# Reading a minibinder interface on a Mesonia glyoxalase

An arginine stands out on this face of a glyoxalase from Mesonia, reaching from a target helix to form salt bridges with two aspartates of a 77-residue minibinder. All structures and binding outcomes here are computed predictions, not measurements.

Target sequence: MKSRSEALFQLRPNLNLATSPLQNPLEHFQNTCLRPILKFQNELLLEVFKMHIRKRKNLFYSLKKEDRPTYISNEISKDNQLRKLLQGITLALFTFEELSFYQENKSEINKRINRLIAQRLIDQLQLLEA

Starting binder: SELDEILGKPLTAKEHREAYQALADKARAAGDEELQRQALDSVADYAFPGNEDEDDDAYPDMDDPEARRRYYRRRRQ

Here is the predicted structure of the unmutated complex.
Amino acid sequence: MKSRSEALFQLRPNLNLATSPLQNPLEHFQNTCLRPILKFQNELLLEVFKMHIRKRKNLFYSLKKEDRPTYISNEISKDNQLRKLLQGITLALFTFEELSFYQENKSEINKRINRLIAQRLIDQLQLLEA
Amino acid sequence: SELDEILGKPLTAKEHREAYQALADKARAAGDEELQRQALDSVADYAFPGNEDEDDDAYPDMDDPEARRRYYRRRRQ
């Protein structure tokens, strides 16, 4: 019988990321937990942000292309409903050990989640603009 | 696959991003939408998350109480 933790680890893609035992704990958590989860959830993150663009009356498409990355970052920072949804998508795939670490470091990990998602969407800007 | 070849190379994060971006550009030019999506997804794995505290014009992370206090303190002039 497969435990919840075993199933969650099986879902995560293998990433070629440099890690070090001297890496600070938040950076280690980012590279071993957050980045693999965000890659697994990638299509959902794109779809959720496209839904948000439509909710905002497609303002994104009227912006100059050079202003679109900043729009993405600012919407995630300022829109509480969007931000909580994106954080929830990420946290849903934590093991209970990872959730415990998160609760001890909530402010810093939320900050990293928000920034990683924003940059992931910015790196895929072409897919939002299609 | 080309994605697996890039993944296996002993590259820095910046070099991985550049290789995946080049693959995404090639896929776009060839009309290969699935490869383009996969390559851009891989570019994003090496994202640098930035430092919100260094951008005074950026809207703050509302989950960071100290960033919120700094933002509204500046606005209260």

That arginine is the target's R120, and its partners are D41 and D45 on binder helix 3. Each variant is made from the best design so far, initially the starting binder.

## Helix 3 and the loop beyond it

Before L40N goes on the order sheet, does it hurt binding? No, it is predicted to be essentially neutral. On helix 3, leucine lies against target Q126 and L127. Asparagine instead hydrogen-bonds to Q126, and the shifted pose adds backbone bonds to target N16 and A18, which may offset the lost packing.

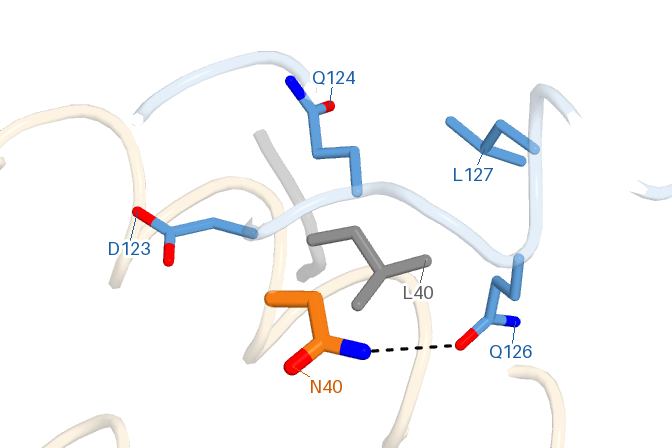
L40N near target Q126 and L127, with the old side chain gray, the new one orange and target residues blue. The close-ups each come from a single predicted structure, whose polar contacts are dashed; the text counts only contacts that most of the models share.

Would ordering D45S with D63E give a better binder? No, a far worse one is predicted. Binder D45 forms salt bridges with target K39 and R120, as the loop's D63 does with target R83 and K84. The variant cannot be placed reliably, and neither edit can be blamed alone.

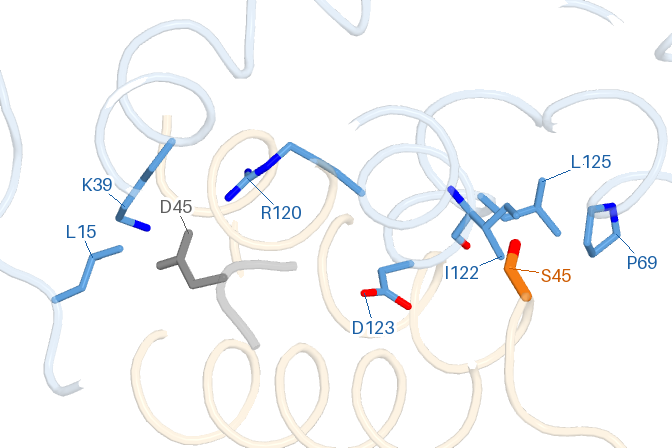
D45S overlaid on the earlier pose, near target L15, K39 and R120.

Does A47L retain, exceed or fall short of the binding of the best design so far? It falls far short in the prediction. Just past helix 3, alanine touches target Q119 while its backbone hydrogen-bonds to target R35. Leucine yields no dependable pose, suggesting too little room for it.

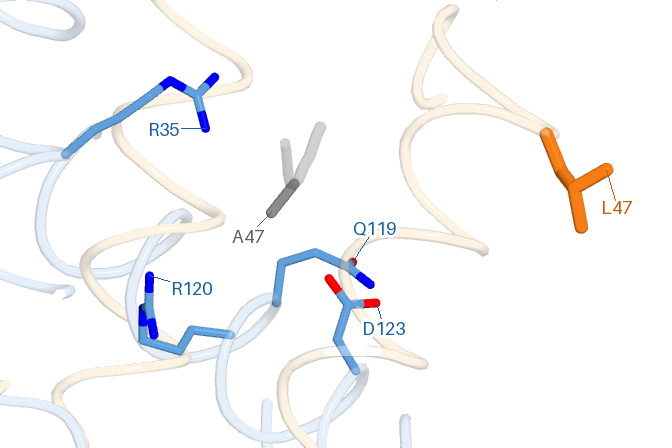
A47L overlaid on the earlier pose, near target R35 and Q119.

Does D45Q lose affinity for the target? Yes, predicted affinity drops. Glutamine still touches target L15 and hydrogen-bonds to target K39, but both salt bridges go, along with a backbone bond to target R35. A neutral amide seems a poor substitute for a carboxylate among these positive charges.

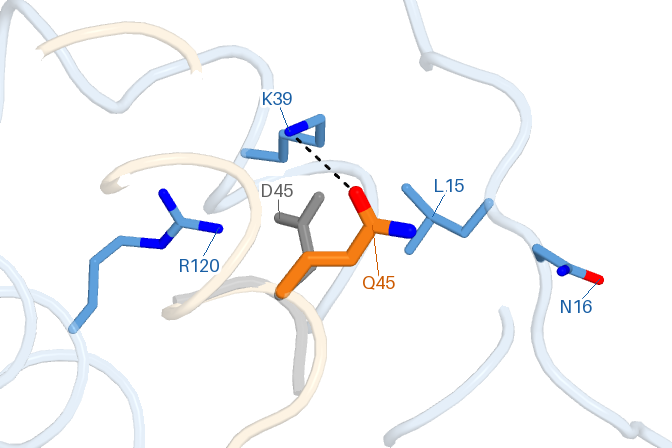
D45Q beside target L15, K39 and R120.

Does A58E bind more tightly than the best design so far? No, computed binding is essentially unchanged. The loop alanine only grazes target N74, and glutamate finds no lasting partner, so this side chain probably contributes little.

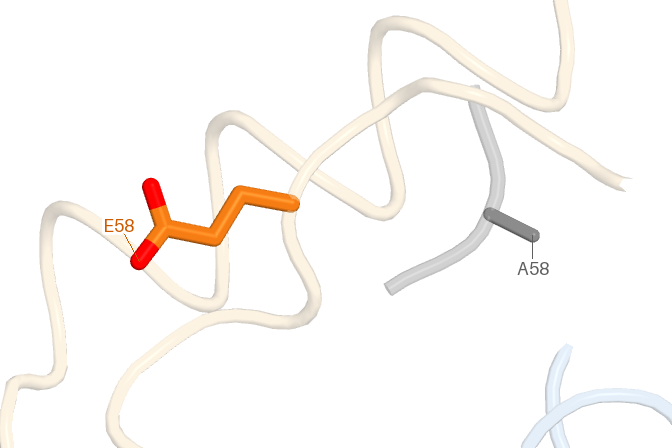
A58E with the old binder overlaid on the new pose and no target residue close enough to draw.

Which binds more strongly, A44F or the best design so far? The best design so far is predicted to. On helix 3, alanine rests against target R120. Phenylalanine also reaches target L116 and Q119, but the pose shifts and binder L7 loses its hold on target N16. The ring may gain its contacts by pushing the binder out of place.

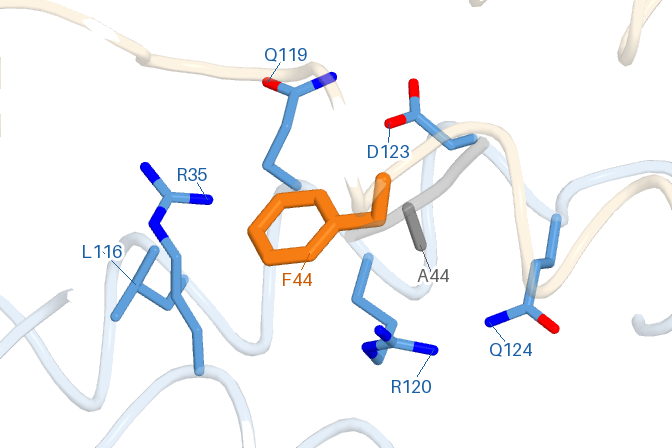
A44F among target L116, Q119 and R120.

Before A44E is ordered, does it hurt binding? Yes, predicted binding suffers badly, and no trustworthy pose emerges. An acid might seem to suit target R120, but alanine's small size apparently matters more than matching the charge.

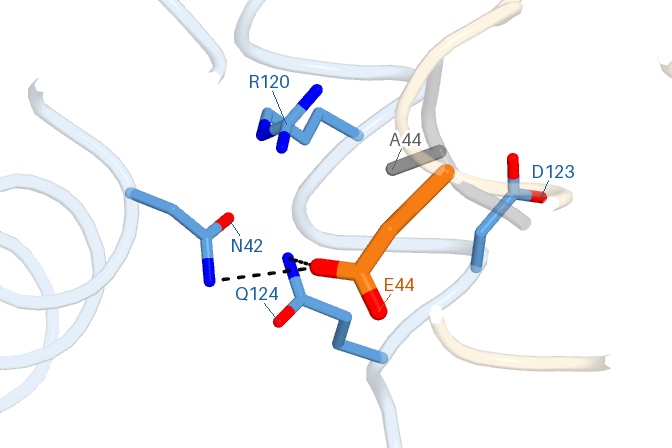
A44E near target N42, R120 and D123.

Would ordering D61K give a better binder? No, an equivalent one is expected. The loop aspartate touches target K111 and hydrogen-bonds to target N114, whereas lysine keeps no steady contact in a shifted pose. Tolerance of a charge reversal suggests those contacts are dispensable.

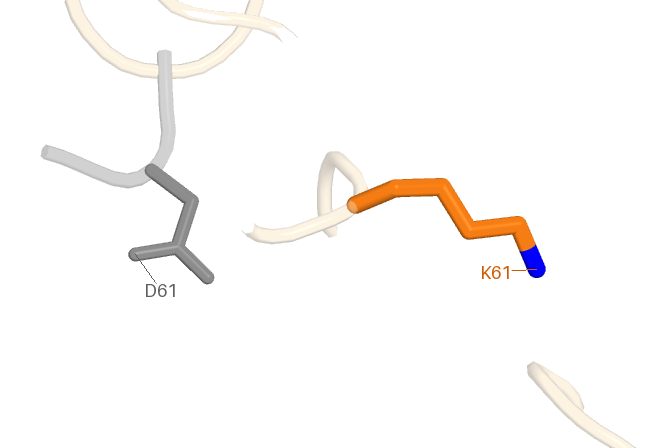
D61K with the old binder overlaid on the new pose and no target residue within drawing range.

## Helices 2 and 3 along the target's C-terminal stretch

Does R37L match, exceed or fall short of the best design so far? Its modelled binding falls short. On helix 3, arginine leans on target L127, and leucine keeps that contact while adding target Q126. The local change does not explain the drop, though the pose shifts and binder R28 and L40 both lose their packing against target Q126.

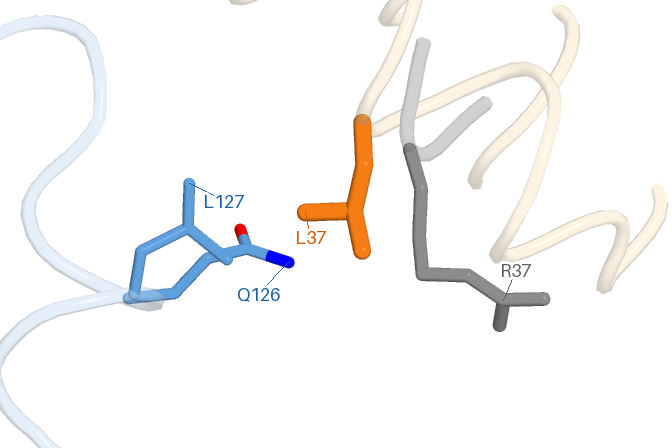
R37L by target Q126 and L127, with the old binder overlaid on the new pose.

Does R17M lose affinity? Yes, the predicted loss is large. This helix 2 arginine forms a salt bridge with target D123. Methionine is long but uncharged, and the variant has no convincing pose, so the charge pair is probably an anchor.

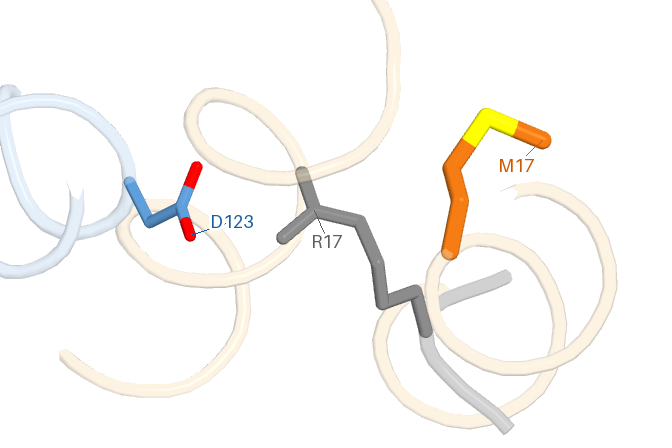
R17M overlaid on the earlier pose, beside target D123.

Does A44R bind more tightly than the best design so far? No, computed binding is far weaker, with no reliable placement. Arginine would bring bulk and like charge to target R120. Since glutamate and phenylalanine also do worse than alanine, size is the likelier common cause.

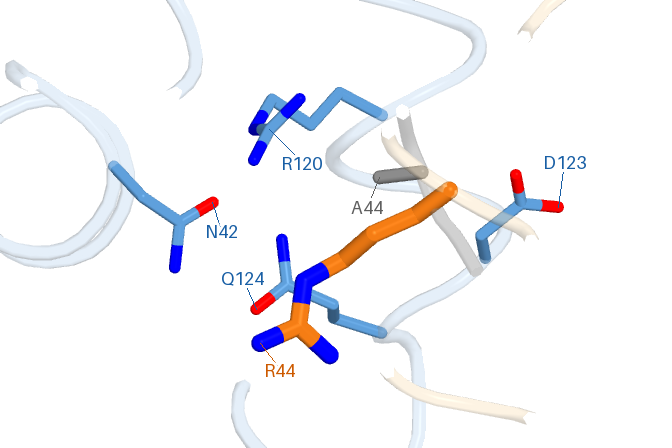
A44R near target R120, D123 and Q124.

Which binds more strongly, R28H with A44Y or the best design so far? The latter, by a wide predicted margin. Binder R28, on helix 2, normally touches target Q126, but the variant's contacts cannot be trusted. Tyrosine fits the pattern of crowding at binder position 44, although the histidine may contribute.

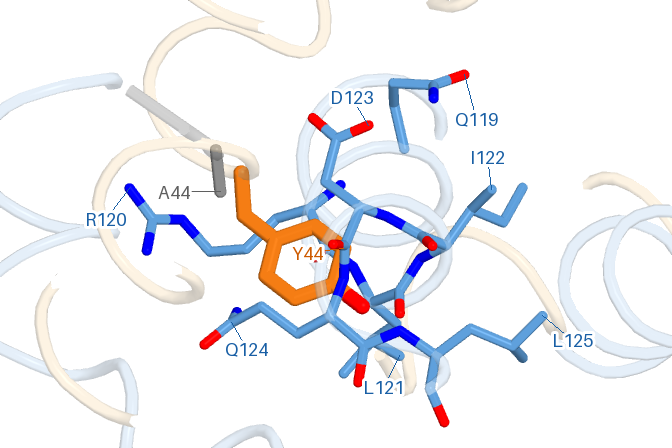
A44Y overlaid on the earlier pose, near target Q119, R120 and D123.

## The long loop and its flanking helices

Before E52D goes on the order sheet, does it hurt binding? No, the prediction is about the same. The loop glutamate only brushes target R115, while aspartate forms a salt bridge with it. Hydrogen bonds to target N114 and Q87 disappear elsewhere, perhaps cancelling the gain.

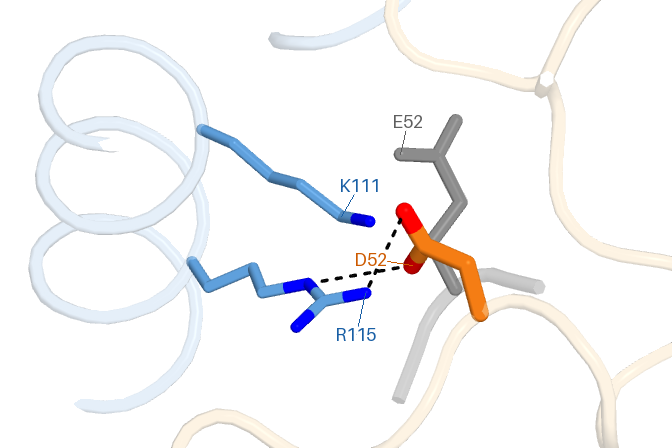
E52D near target K111 and R115.

Would ordering P49L give a better binder? Yes, a better one is predicted, and P49L is carried forward. Leucine keeps proline's contacts with target R115 and L116 and adds a backbone hydrogen bond to R115. Replacing proline frees a backbone amide and relaxes the loop's geometry, which may improve the fit. Farther along, binder D64 trades a salt bridge with target K111 for a hydrogen bond to target S107.

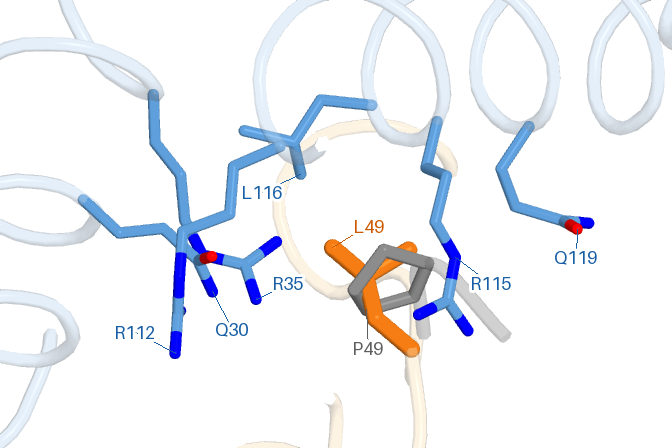
P49L among target R35, R115 and L116.

Does D45W with A47W retain, exceed or fall short of the binding of this new best design? It is predicted to fall far short, with no credible pose. The pair removes the acid facing target K39 and R120 and puts a large ring by target Q119. Earlier single edits suggest either could hurt.

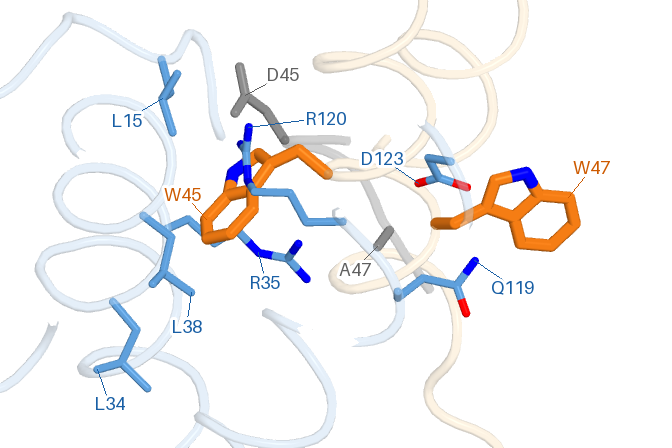
D45W and A47W overlaid on the earlier pose, near target L15, R35, Q119 and R120.

Does Y71R lose affinity? No, it gains predicted affinity and is kept alongside P49L. On helix 4, tyrosine has no steady target contact and arginine merely skims target S77, which hardly explains the gain. The benefit may be indirect: binder D25 gains a hydrogen bond to target Q126, and binder L40 settles against target Q124 and Q126.

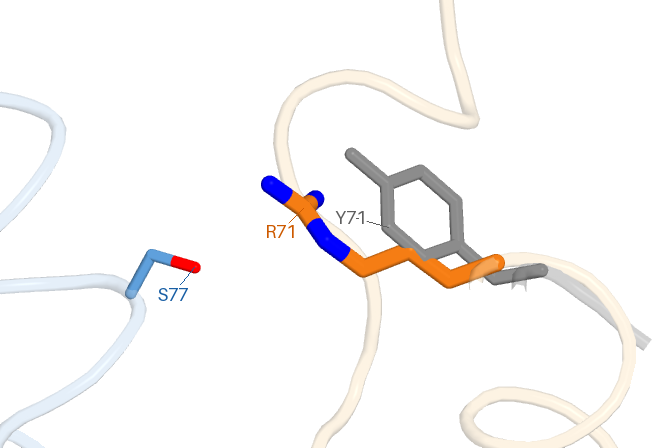
Y71R near target S77.

Does D64T bind more tightly than the best design so far? No, modelled binding is weaker. Threonine loses the loop aspartate's hydrogen bond to target S107, and binder D63 loses its salt bridge with target R83. The aspartate may help position this stretch of loop.

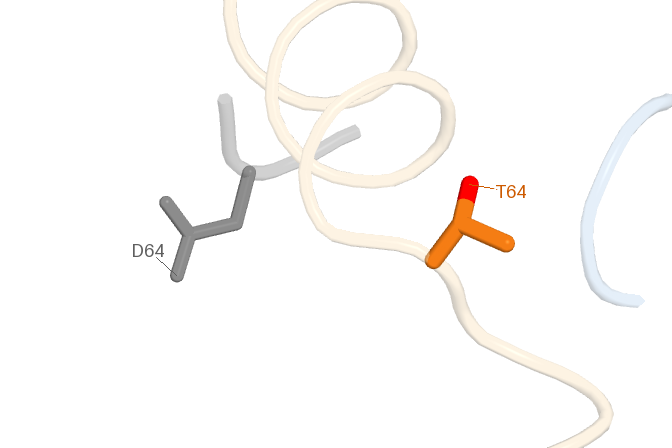
D64T with the old binder overlaid on the new pose and no target residue near enough to show.

## The middle of helix 3

Which binds more strongly, D41S with V43K or the best design so far? The variant is predicted to be stronger, and both edits are kept. Serine replaces aspartate's salt bridges to target K39 and R120 with hydrogen bonds, adding a backbone bond to R120. Lysine preserves valine's contact with target D123 and adds a salt bridge to it. Either edit, or both, could supply the gain.

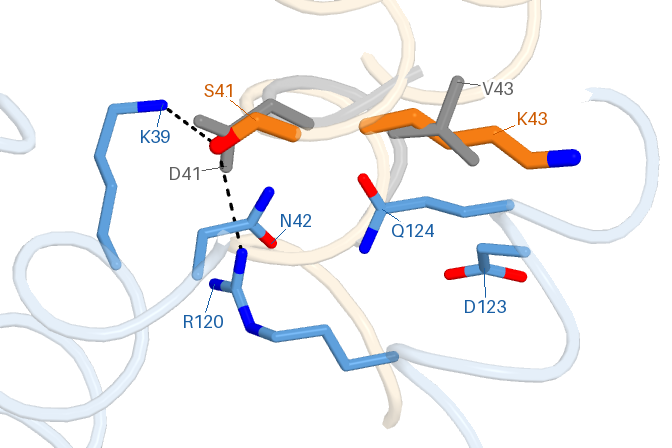
D41S and V43K facing target K39, R120 and D123.

Before L40S is ordered, does it hurt binding? Yes, predicted binding suffers. Leucine spans target Q124, Q126 and L127, while serine reaches only Q124. Asparagine is tolerated in the starting binder, where it bonds to target Q126, so reach may matter more here than hydrophobicity alone.

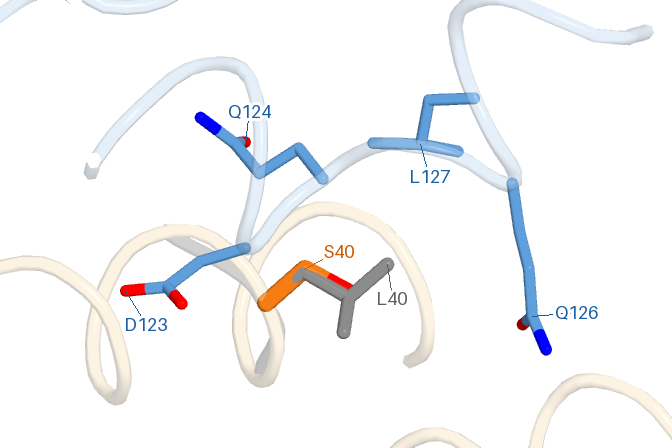
L40S beside target Q124, Q126 and L127.

## The interface as a whole

The best design overall carries D41S, V43K, P49L and Y71R. It is predicted to bind far better than the start, with a confidently modelled interface.

Final binder: SELDEILGKPLTAKEHREAYQALADKARAAGDEELQRQALSSKADYAFLGNEDEDDDAYPDMDDPEARRRRYRRRRQ

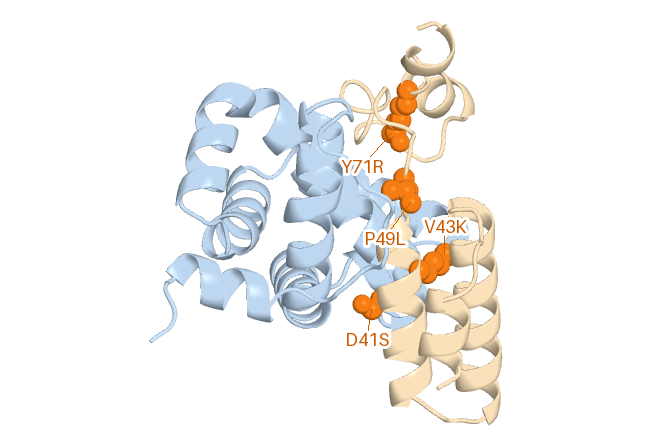
The final complex, with the target pale blue, the binder pale orange and side chains that differ from the start as orange spheres.

The predictions favor a binder that meets the target's central charges with opposite ones. That means aspartate at binder position 45 for target K39 and R120, and arginine at binder position 17 for target D123. Binder S41 and K43, tested only together, engage the same target residues. Binder position 40 appears to need enough reach for target Q126, and position 37 does better with arginine than leucine.

Beyond helix 3, the predictions prefer leucine to proline at binder position 49, which ends up against target R35. They also prefer arginine to tyrosine at binder position 71 and aspartate to threonine at 64, although neither is a steady contact in the final complex. The edits tried at binder positions 52, 58 and 61 make little difference.

Above all, the predictions favor keeping alanine at binder positions 44 and 47. They argue against enlarging either side chain, and against removing the charge from binder R17 or D45.